A binder for this site has to cover nonpolar patches on several helices while accommodating the lysines, arginines and acidic side chains around them. The target is an HTH cro/C1-type domain-containing protein from Cyanobacteriota, and the sequence used may represent one domain of it. The binder is a 94-residue minibinder that meets it with two helices and their connecting loop. All structures are computed, and the effect of each substitution on binding is likewise calculated rather than measured.

Target sequence: MDLEARKKLVEVVKMARGSMSQRGFGKLLGVSATAVQLWEKGDSIPDTENLANIAAKAGYTMEELLHYIGVKPMSQSTDVNQMVKQIKSMPLNEVAIVGRAAMERLAAAAEASVDKAKAS

Starting binder: DKKLAELKEGLYLLKLRLEQQKKRKKATLEQMRAVYELFAPRMGGRDRREFKKLYKRKTKRVRKKFKELLALTREEIREQKRRIREQEERIRRS

Backbone model:
Amino acid sequence: MDLEARKKLVEVVKMARGSMSQRGFGKLLGVSATAVQLWEKGDSIPDTENLANIAAKAGYTMEELLHYIGVKPMSQSTDVNQMVKQIKSMPLNEVAIVGRAAMERLAAAAEASVDKAKAS
Amino acid sequence: DKKLAELKEGLYLLKLRLEQQKKRKKATLEQMRAVYELFAPRMGGRDRREFKKLYKRKTKRVRKKFKELLALTREEIREQKRRIREQEERIRRS
Repeated sequence: MDLEARKKLVEVVKMARGSMSQRGFGKLLGVSATAVQLWEKGDSIPDTENLANIAAKAGYTMEELLHYIGVKPMSQSTDVNQMVKQIKSMPLNEVAIVGRAAMERLAAAAEASVDKAKAS
Repeated sequence: DKKLAELKEGLYLLKLRLEQQKKRKKATLEQMRAVYELFAPRMGGRDRREFKKLYKRKTKRVRKKFKELLALTREEIREQKRRIREQEERIRRS
């Protein structure tokens, strides 16, 4: 991870901690105060689970965080484009089922992310 | 003063968090609208009416969830401002 990406990640970790002590934030995440300190110095990178919790608390999805720090560009896969094309040719009853499922999944993901941000 | 600088940095970071949370709220609601606009015109009458009800119910709930989250962050900001004022008063008295 280059220096610029590391600086941005450190910023996001600090945003997630906010006004908490490093010890309090560590307790919330199930890690030591030392682990949080090393993250904020840029001397270590959080594991995937901690990174997801940090992202949620700071107001990012994991994809948004990776884009922000420069690790992954935001892009749409060709599989998504093929699925959209299939929707246009779907029988009407299948359109209703898929549309409802997509809406419910987006809402559930948003609510879960907010709940994670509030808990962490 | 080192403590005052730390408190002011914390306030700045909380304000950044608030702005990012607002951006996520907006992006989430835009995504839900995009799904609605993609599927609703391709549904029959009853299914379209039920989908509109689902969309309205889910967006209302998501807005409520974000309202609660933003309120918590705003409370943290108010508390941090209070701590800064208290520390400034301590420095003035010393």

Target residues are labelled as such, and all others belong to the binder. Each step modifies the current lead, initially the starting binder, and substitutions are carried forward only where stated.

## Step 1: K65→N

With K65→N, the predicted interface is likely as good as that of the current lead. K65, on helix 2, lies against target V114 and forms a salt bridge with target D115. The shorter, neutral asparagine only grazes the surface, and V62 also loses its contacts, so this ion pair appears dispensable.

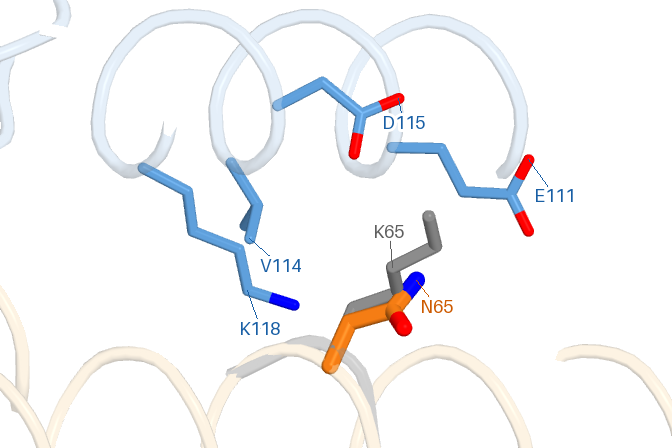
K65→N is shown near target E111, V114, D115 and K118, with the old side chain gray, the new one orange and target residues blue. Each close-up shows one of several predicted models, with close polar atoms joined by dashes; the text goes by what most predictions agree on, which may be fewer bonds.

## Step 2: L13→V + L72→F

For L13→V + L72→F, no appreciable change in binding is predicted. On helix 1, the smaller valine keeps leucine's contacts with target K14 and M15. On helix 2, phenylalanine gives up the contact with target K118 and finds no stable replacement.

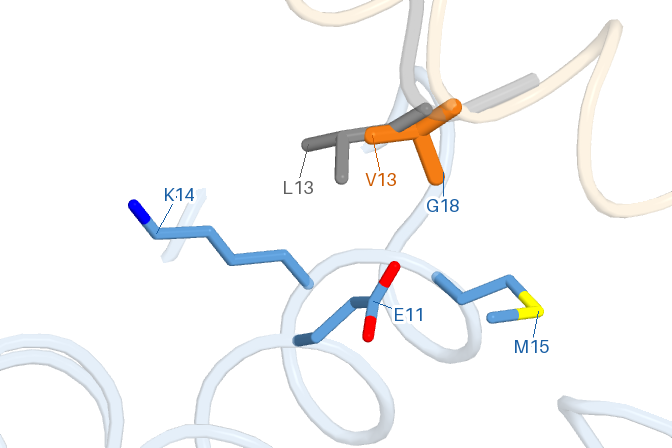
L13→V is shown with target E11, K14, M15 and G18.

## Step 3: L69→W

When L69→W enters the current lead, predicted binding stays essentially unchanged. Tryptophan retains leucine's contacts with target V114, A117 and K118 and also reaches target G59. K65 meanwhile stops resting on target V114, which may offset the added surface.

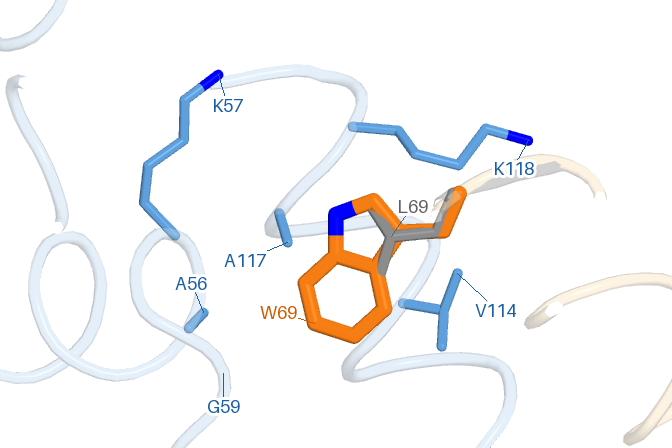
L69→W is shown with target G59, V114, A117 and K118.

## Step 4: R24→F + Y55→W

The modelled interface for R24→F + Y55→W is probably on a par with the current lead's. F24 stays on the target loop at G59 but trades a hydrogen bond to target S113 for simple packing. W55 meets target M103 as tyrosine does, so the larger ring gains no new partner.

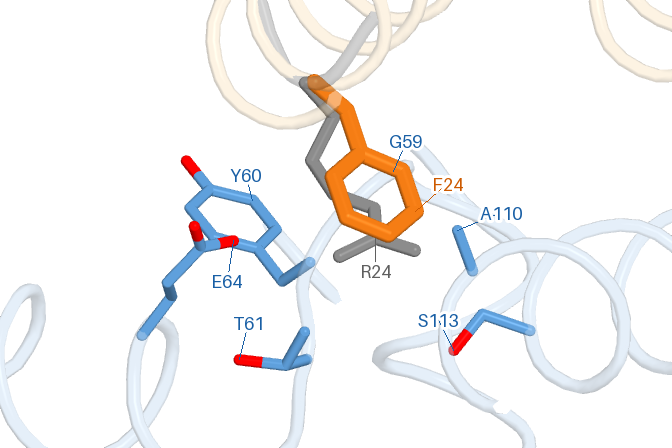
R24→F is shown with target G59, Y60, T61 and S113.

## Step 5: R57→Y

The computed effect of R57→Y on binding is negligible. Tyrosine removes a positive charge close to target R100 but makes no lasting contact itself. The original repulsion may be mild, since long, flexible side chains can turn toward solvent.

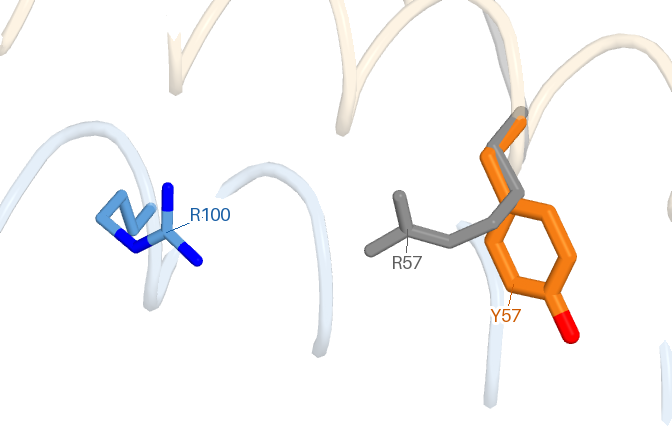
R57→Y is shown with target R100.

## Step 6: Q80→L

Introducing Q80→L leaves expected binding much as it is. Glutamine, far along helix 2, only brushes target S19, whereas leucine settles against it. A small polar loop residue probably offers leucine little nonpolar surface to bury.

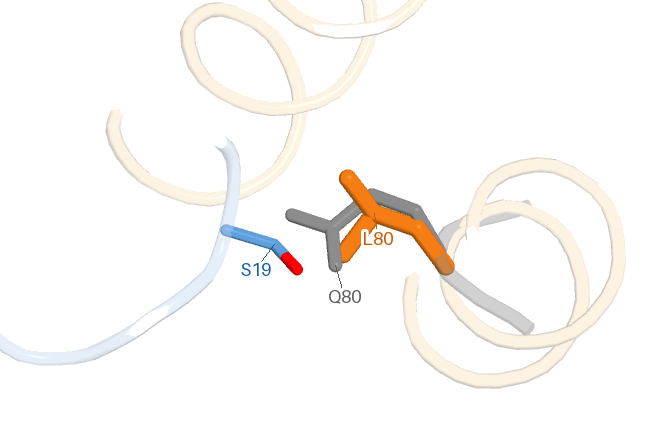
Q80→L is shown with target S19.

## Step 7: Q20→M + Q31→A

Q20→M + Q31→A gives a predicted interface that likely matches the current lead's. M20 lies against target M15 and Y60 but cannot donate glutamine's hydrogen bond to the backbone of target G59. R24 now bonds to that backbone, possibly compensating, and A31 still touches target L106.

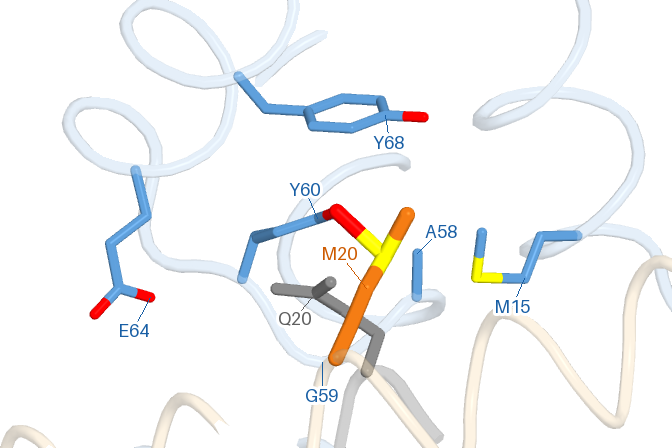
Q20→M is shown with target M15, G59 and Y60.

## Step 8: Y12→K

No real shift in binding is computed for Y12→K. Neither side chain holds a stable contact with the target from this helix 1 position. The salt bridge between E9 and target K14 disappears at no evident cost.

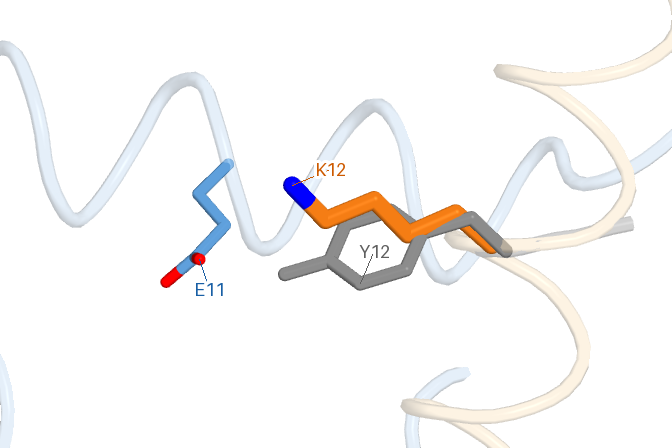
Y12→K is shown with target E11.

## Step 9: Y36→W

With Y36→W in place, modelled binding remains about the same. Both rings only skim target M103, which suggests that the position is too peripheral for added bulk to matter.

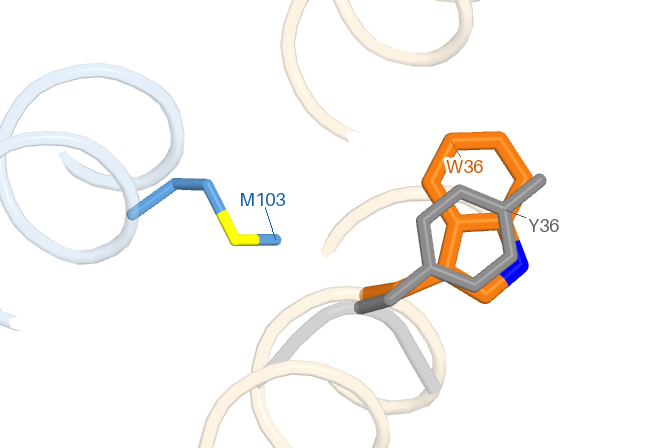
Y36→W is shown with target M103.

## Step 10: Q31→F

The interface predicted for Q31→F is likely equivalent to the current lead's. Phenylalanine rests on target L106, as do glutamine and the alanine of step 7. This contact seems indifferent to side-chain size and polarity.

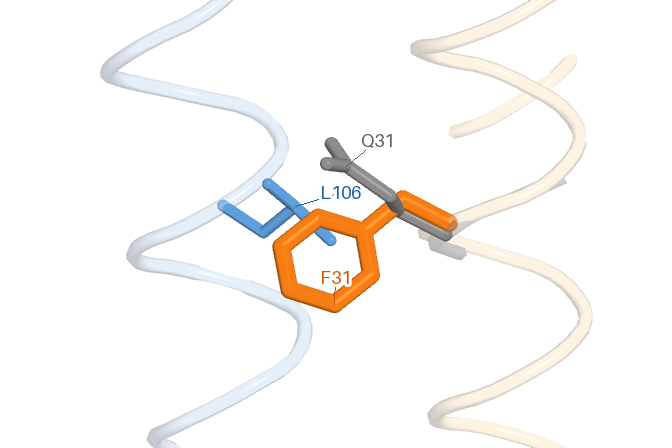
Q31→F is shown with target L106.

## Step 11: L13→M + R46→E

For L13→M + R46→E, the prediction is an increase in binding. Methionine keeps the contacts with target K14 and M15 and extends to target E11. Nearby, E9 gains packing against target K14, and L16 against target E11.

The longer, flexible side chain plausibly fits better along the aliphatic stems of these charged target residues. Position 46, on helix 2, has no persistent contact before or after, although reversing its charge could act at a distance. Neither substitution can be credited alone, and both are carried forward in the current lead.

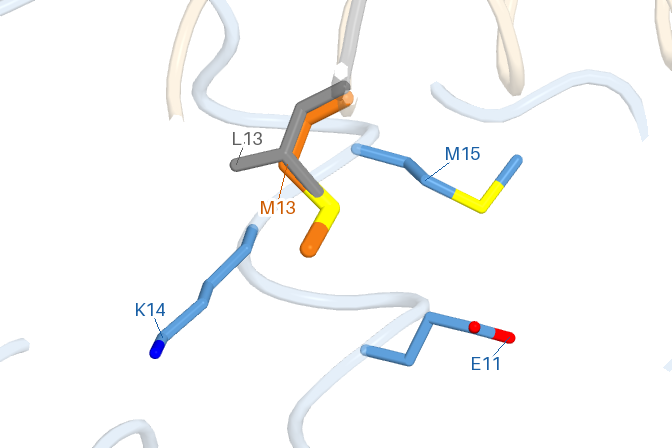
L13→M is shown with target E11, K14 and M15.

## Step 12: R42→Y

When R42→Y is added to the current lead, predicted binding hardly moves. In the binder's loop, tyrosine preserves the contacts with target K88 and V95, adds target I87 and removes a like-charge pairing with target K88. The contacts do not explain why this brings no gain.

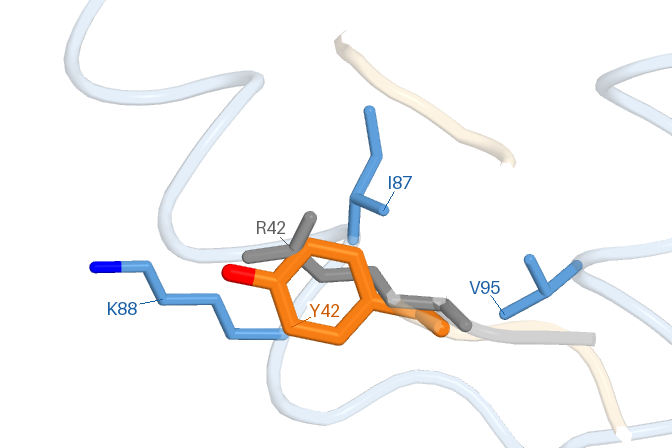
R42→Y is shown with target I87, K88 and V95.

## Step 13: M13→L + R42→Q

With M13→L + R42→Q, the computed interface is likely worse than that of the current lead, and the pair is not kept. Leucine no longer reaches target E11, and the packing that E9 and L16 gain in step 11 is lost. Q42 relieves the charge repulsion but scarcely reaches target K88 and V95. Reduced packing at either site could account for the decline.

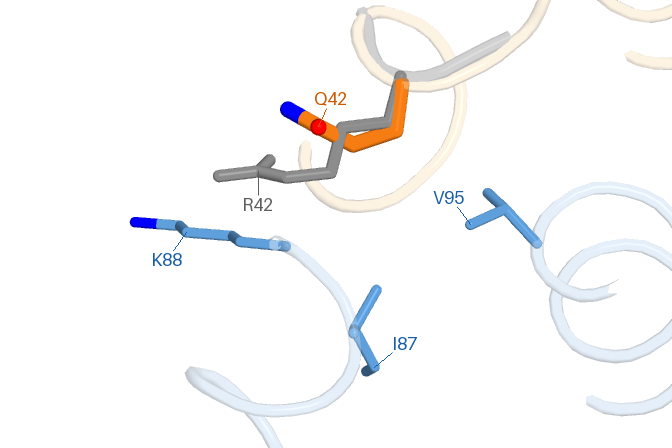
R42→Q is shown with target I87, K88 and V95.

## Step 14: M13→Y

The computed effect of M13→Y is a rise in binding, and Y13 joins E46 in the current lead. Tyrosine touches the same target residues as methionine: E11, K14 and M15. Elsewhere, R24 gains contact with target E64, while E9 loses its packing against target K14.

Because the substitution is made alone, the gain belongs to position 13, though the list of partners does not reveal its cause. A reasonable inference is that a broad, rigid ring covers the target's methionine and neighbouring aliphatic stems more fully than a thin chain does.

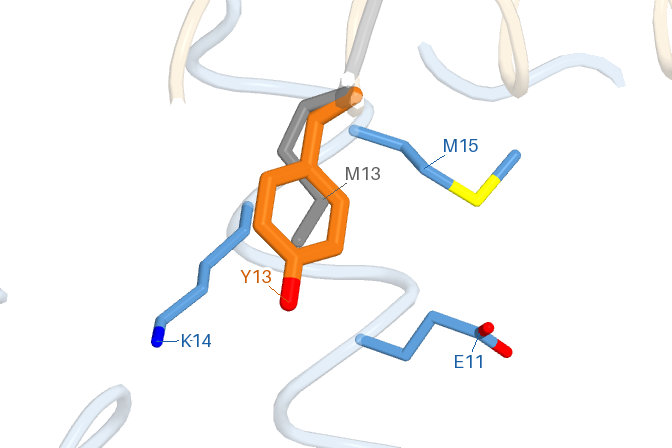
M13→Y is shown with target E11, K14 and M15.

## Step 15: L38→I + E68→Q

Introducing L38→I + E68→Q leaves modelled binding essentially unaltered. Isoleucine holds on to target I87 but loses target V84. Glutamine replaces the salt bridge to target K118 with a hydrogen bond, which may be enough at this end of the interface.

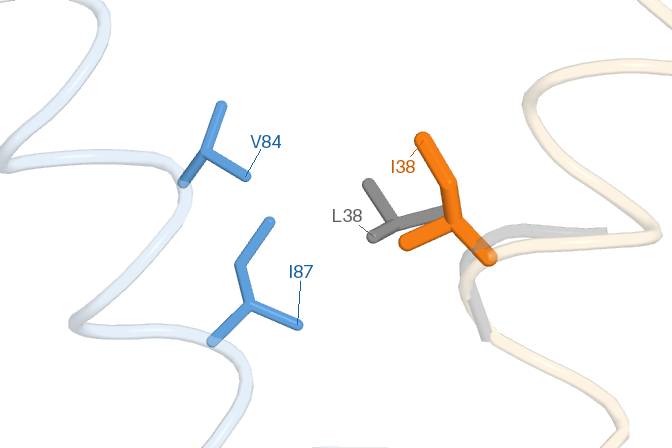
L38→I is shown with target V84 and I87.

## Step 16: L69→F + Q80→N

The predicted interface for L69→F + Q80→N is probably level with the current lead's. F69 keeps target V114 and A117 but loses target K118. The shorter N80 largely withdraws from target S19, and E76 loses contacts there too, suggesting that this serine contributes little.

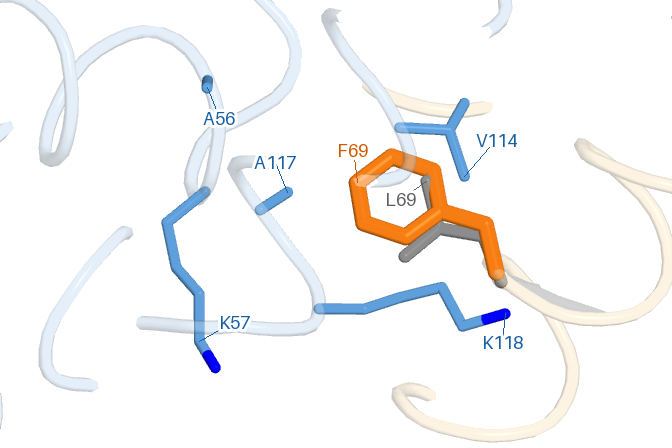
L69→F is shown with target V114, A117 and K118.

## Step 17: R24→A

Essentially no change in binding is expected from R24→A. Alanine gives up a salt bridge with target E64 and nearly all the packing around target G59 and T61, while T28 gains contact with target A110. As in step 4, the arginine appears replaceable despite its many partners.

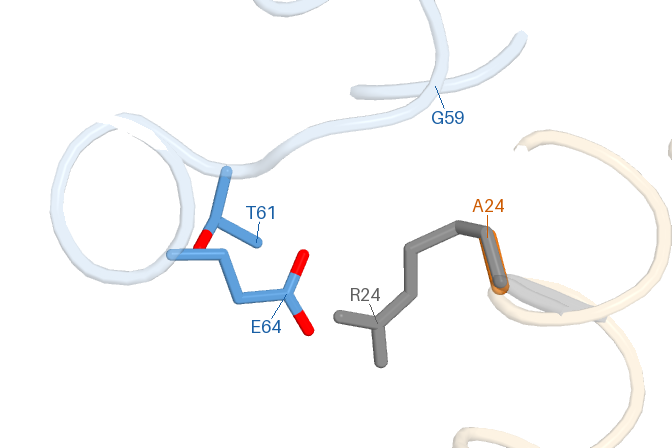
R24→A is shown with target G59, T61 and E64.

## Step 18: F51→N

When F51→N is introduced into the current lead, predicted binding is greatly weakened, so F51 stays. From helix 2, its ring lies on target G99, R100 and M103. Glycine leaves a hollow on a helix surface that a flat ring can fill, and a small polar amide probably cannot do the same. The variant cannot be placed reliably on the target, so its own contacts are unknown.

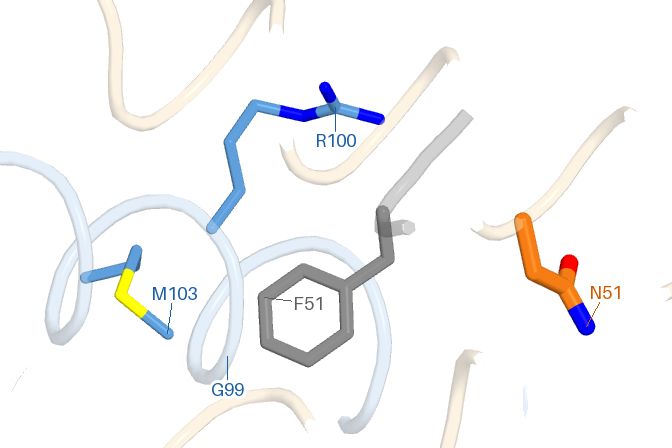
F51→N is shown laid onto the earlier design's pose, with target G99, R100 and M103.

## Step 19: V62→M

V62→M yields a modelled interface likely equal to the current lead's. Methionine keeps target A110 and exchanges target A107 for target E111 and V114. K58 gains a salt bridge with target E104, but M32, F39 and K65 lose some packing, so gains and losses may cancel.

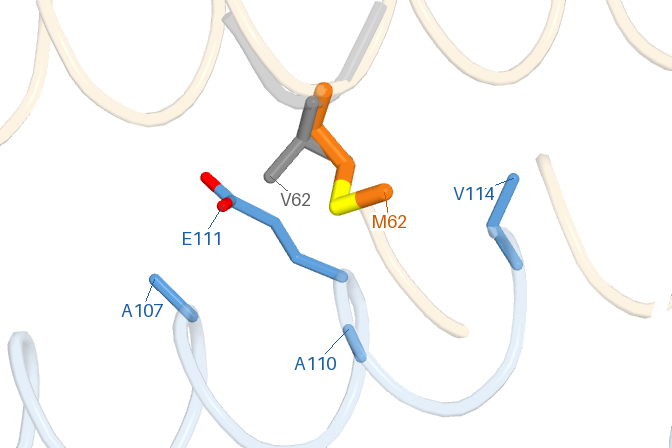
V62→M is shown with target A107, A110, E111 and V114.

## Final design and site preferences

The best design is that of step 14. It differs from the start by L13→Y + R46→E and is predicted to bind far better, with a confidently modelled interface.

Final binder: DKKLAELKEGLYYLKLRLEQQKKRKKATLEQMRAVYELFAPRMGGEDRREFKKLYKRKTKRVRKKFKELLALTREEIREQKRRIREQEERIRRS

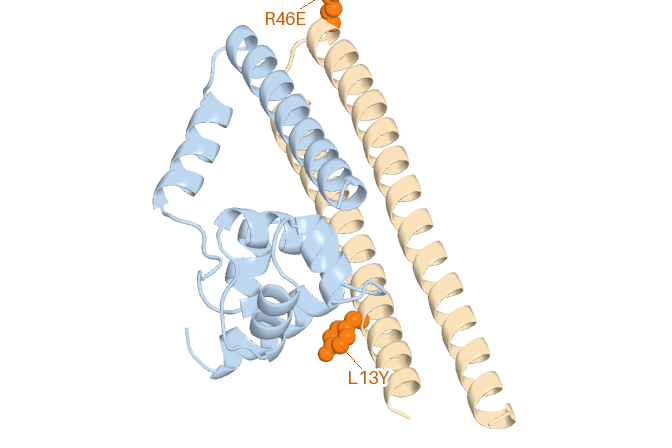
The final complex is shown with the target pale blue, the binder pale orange and the side chains that differ from the start as orange spheres.

The predictions favor aromatic side chains at two separate patches: tyrosine at position 13, across target E11, K14 and M15, and phenylalanine at position 51, over target G99, R100 and M103. M32, V35, F39, M43 and L54 supply further nonpolar packing along the target helix from V95 to A107, although none is varied here. E46 belongs to the best design, but its own contribution is unresolved.

The salt bridges at positions 24, 65 and 68 each appear replaceable, and extra bulk at 31, 36, 62 or 69 brings no predicted benefit. Nor does using tyrosine to remove the like charges at 42 or 57. The predictions argue most strongly against a small polar residue at 51, and they also disfavor leucine at 13 combined with glutamine at 42.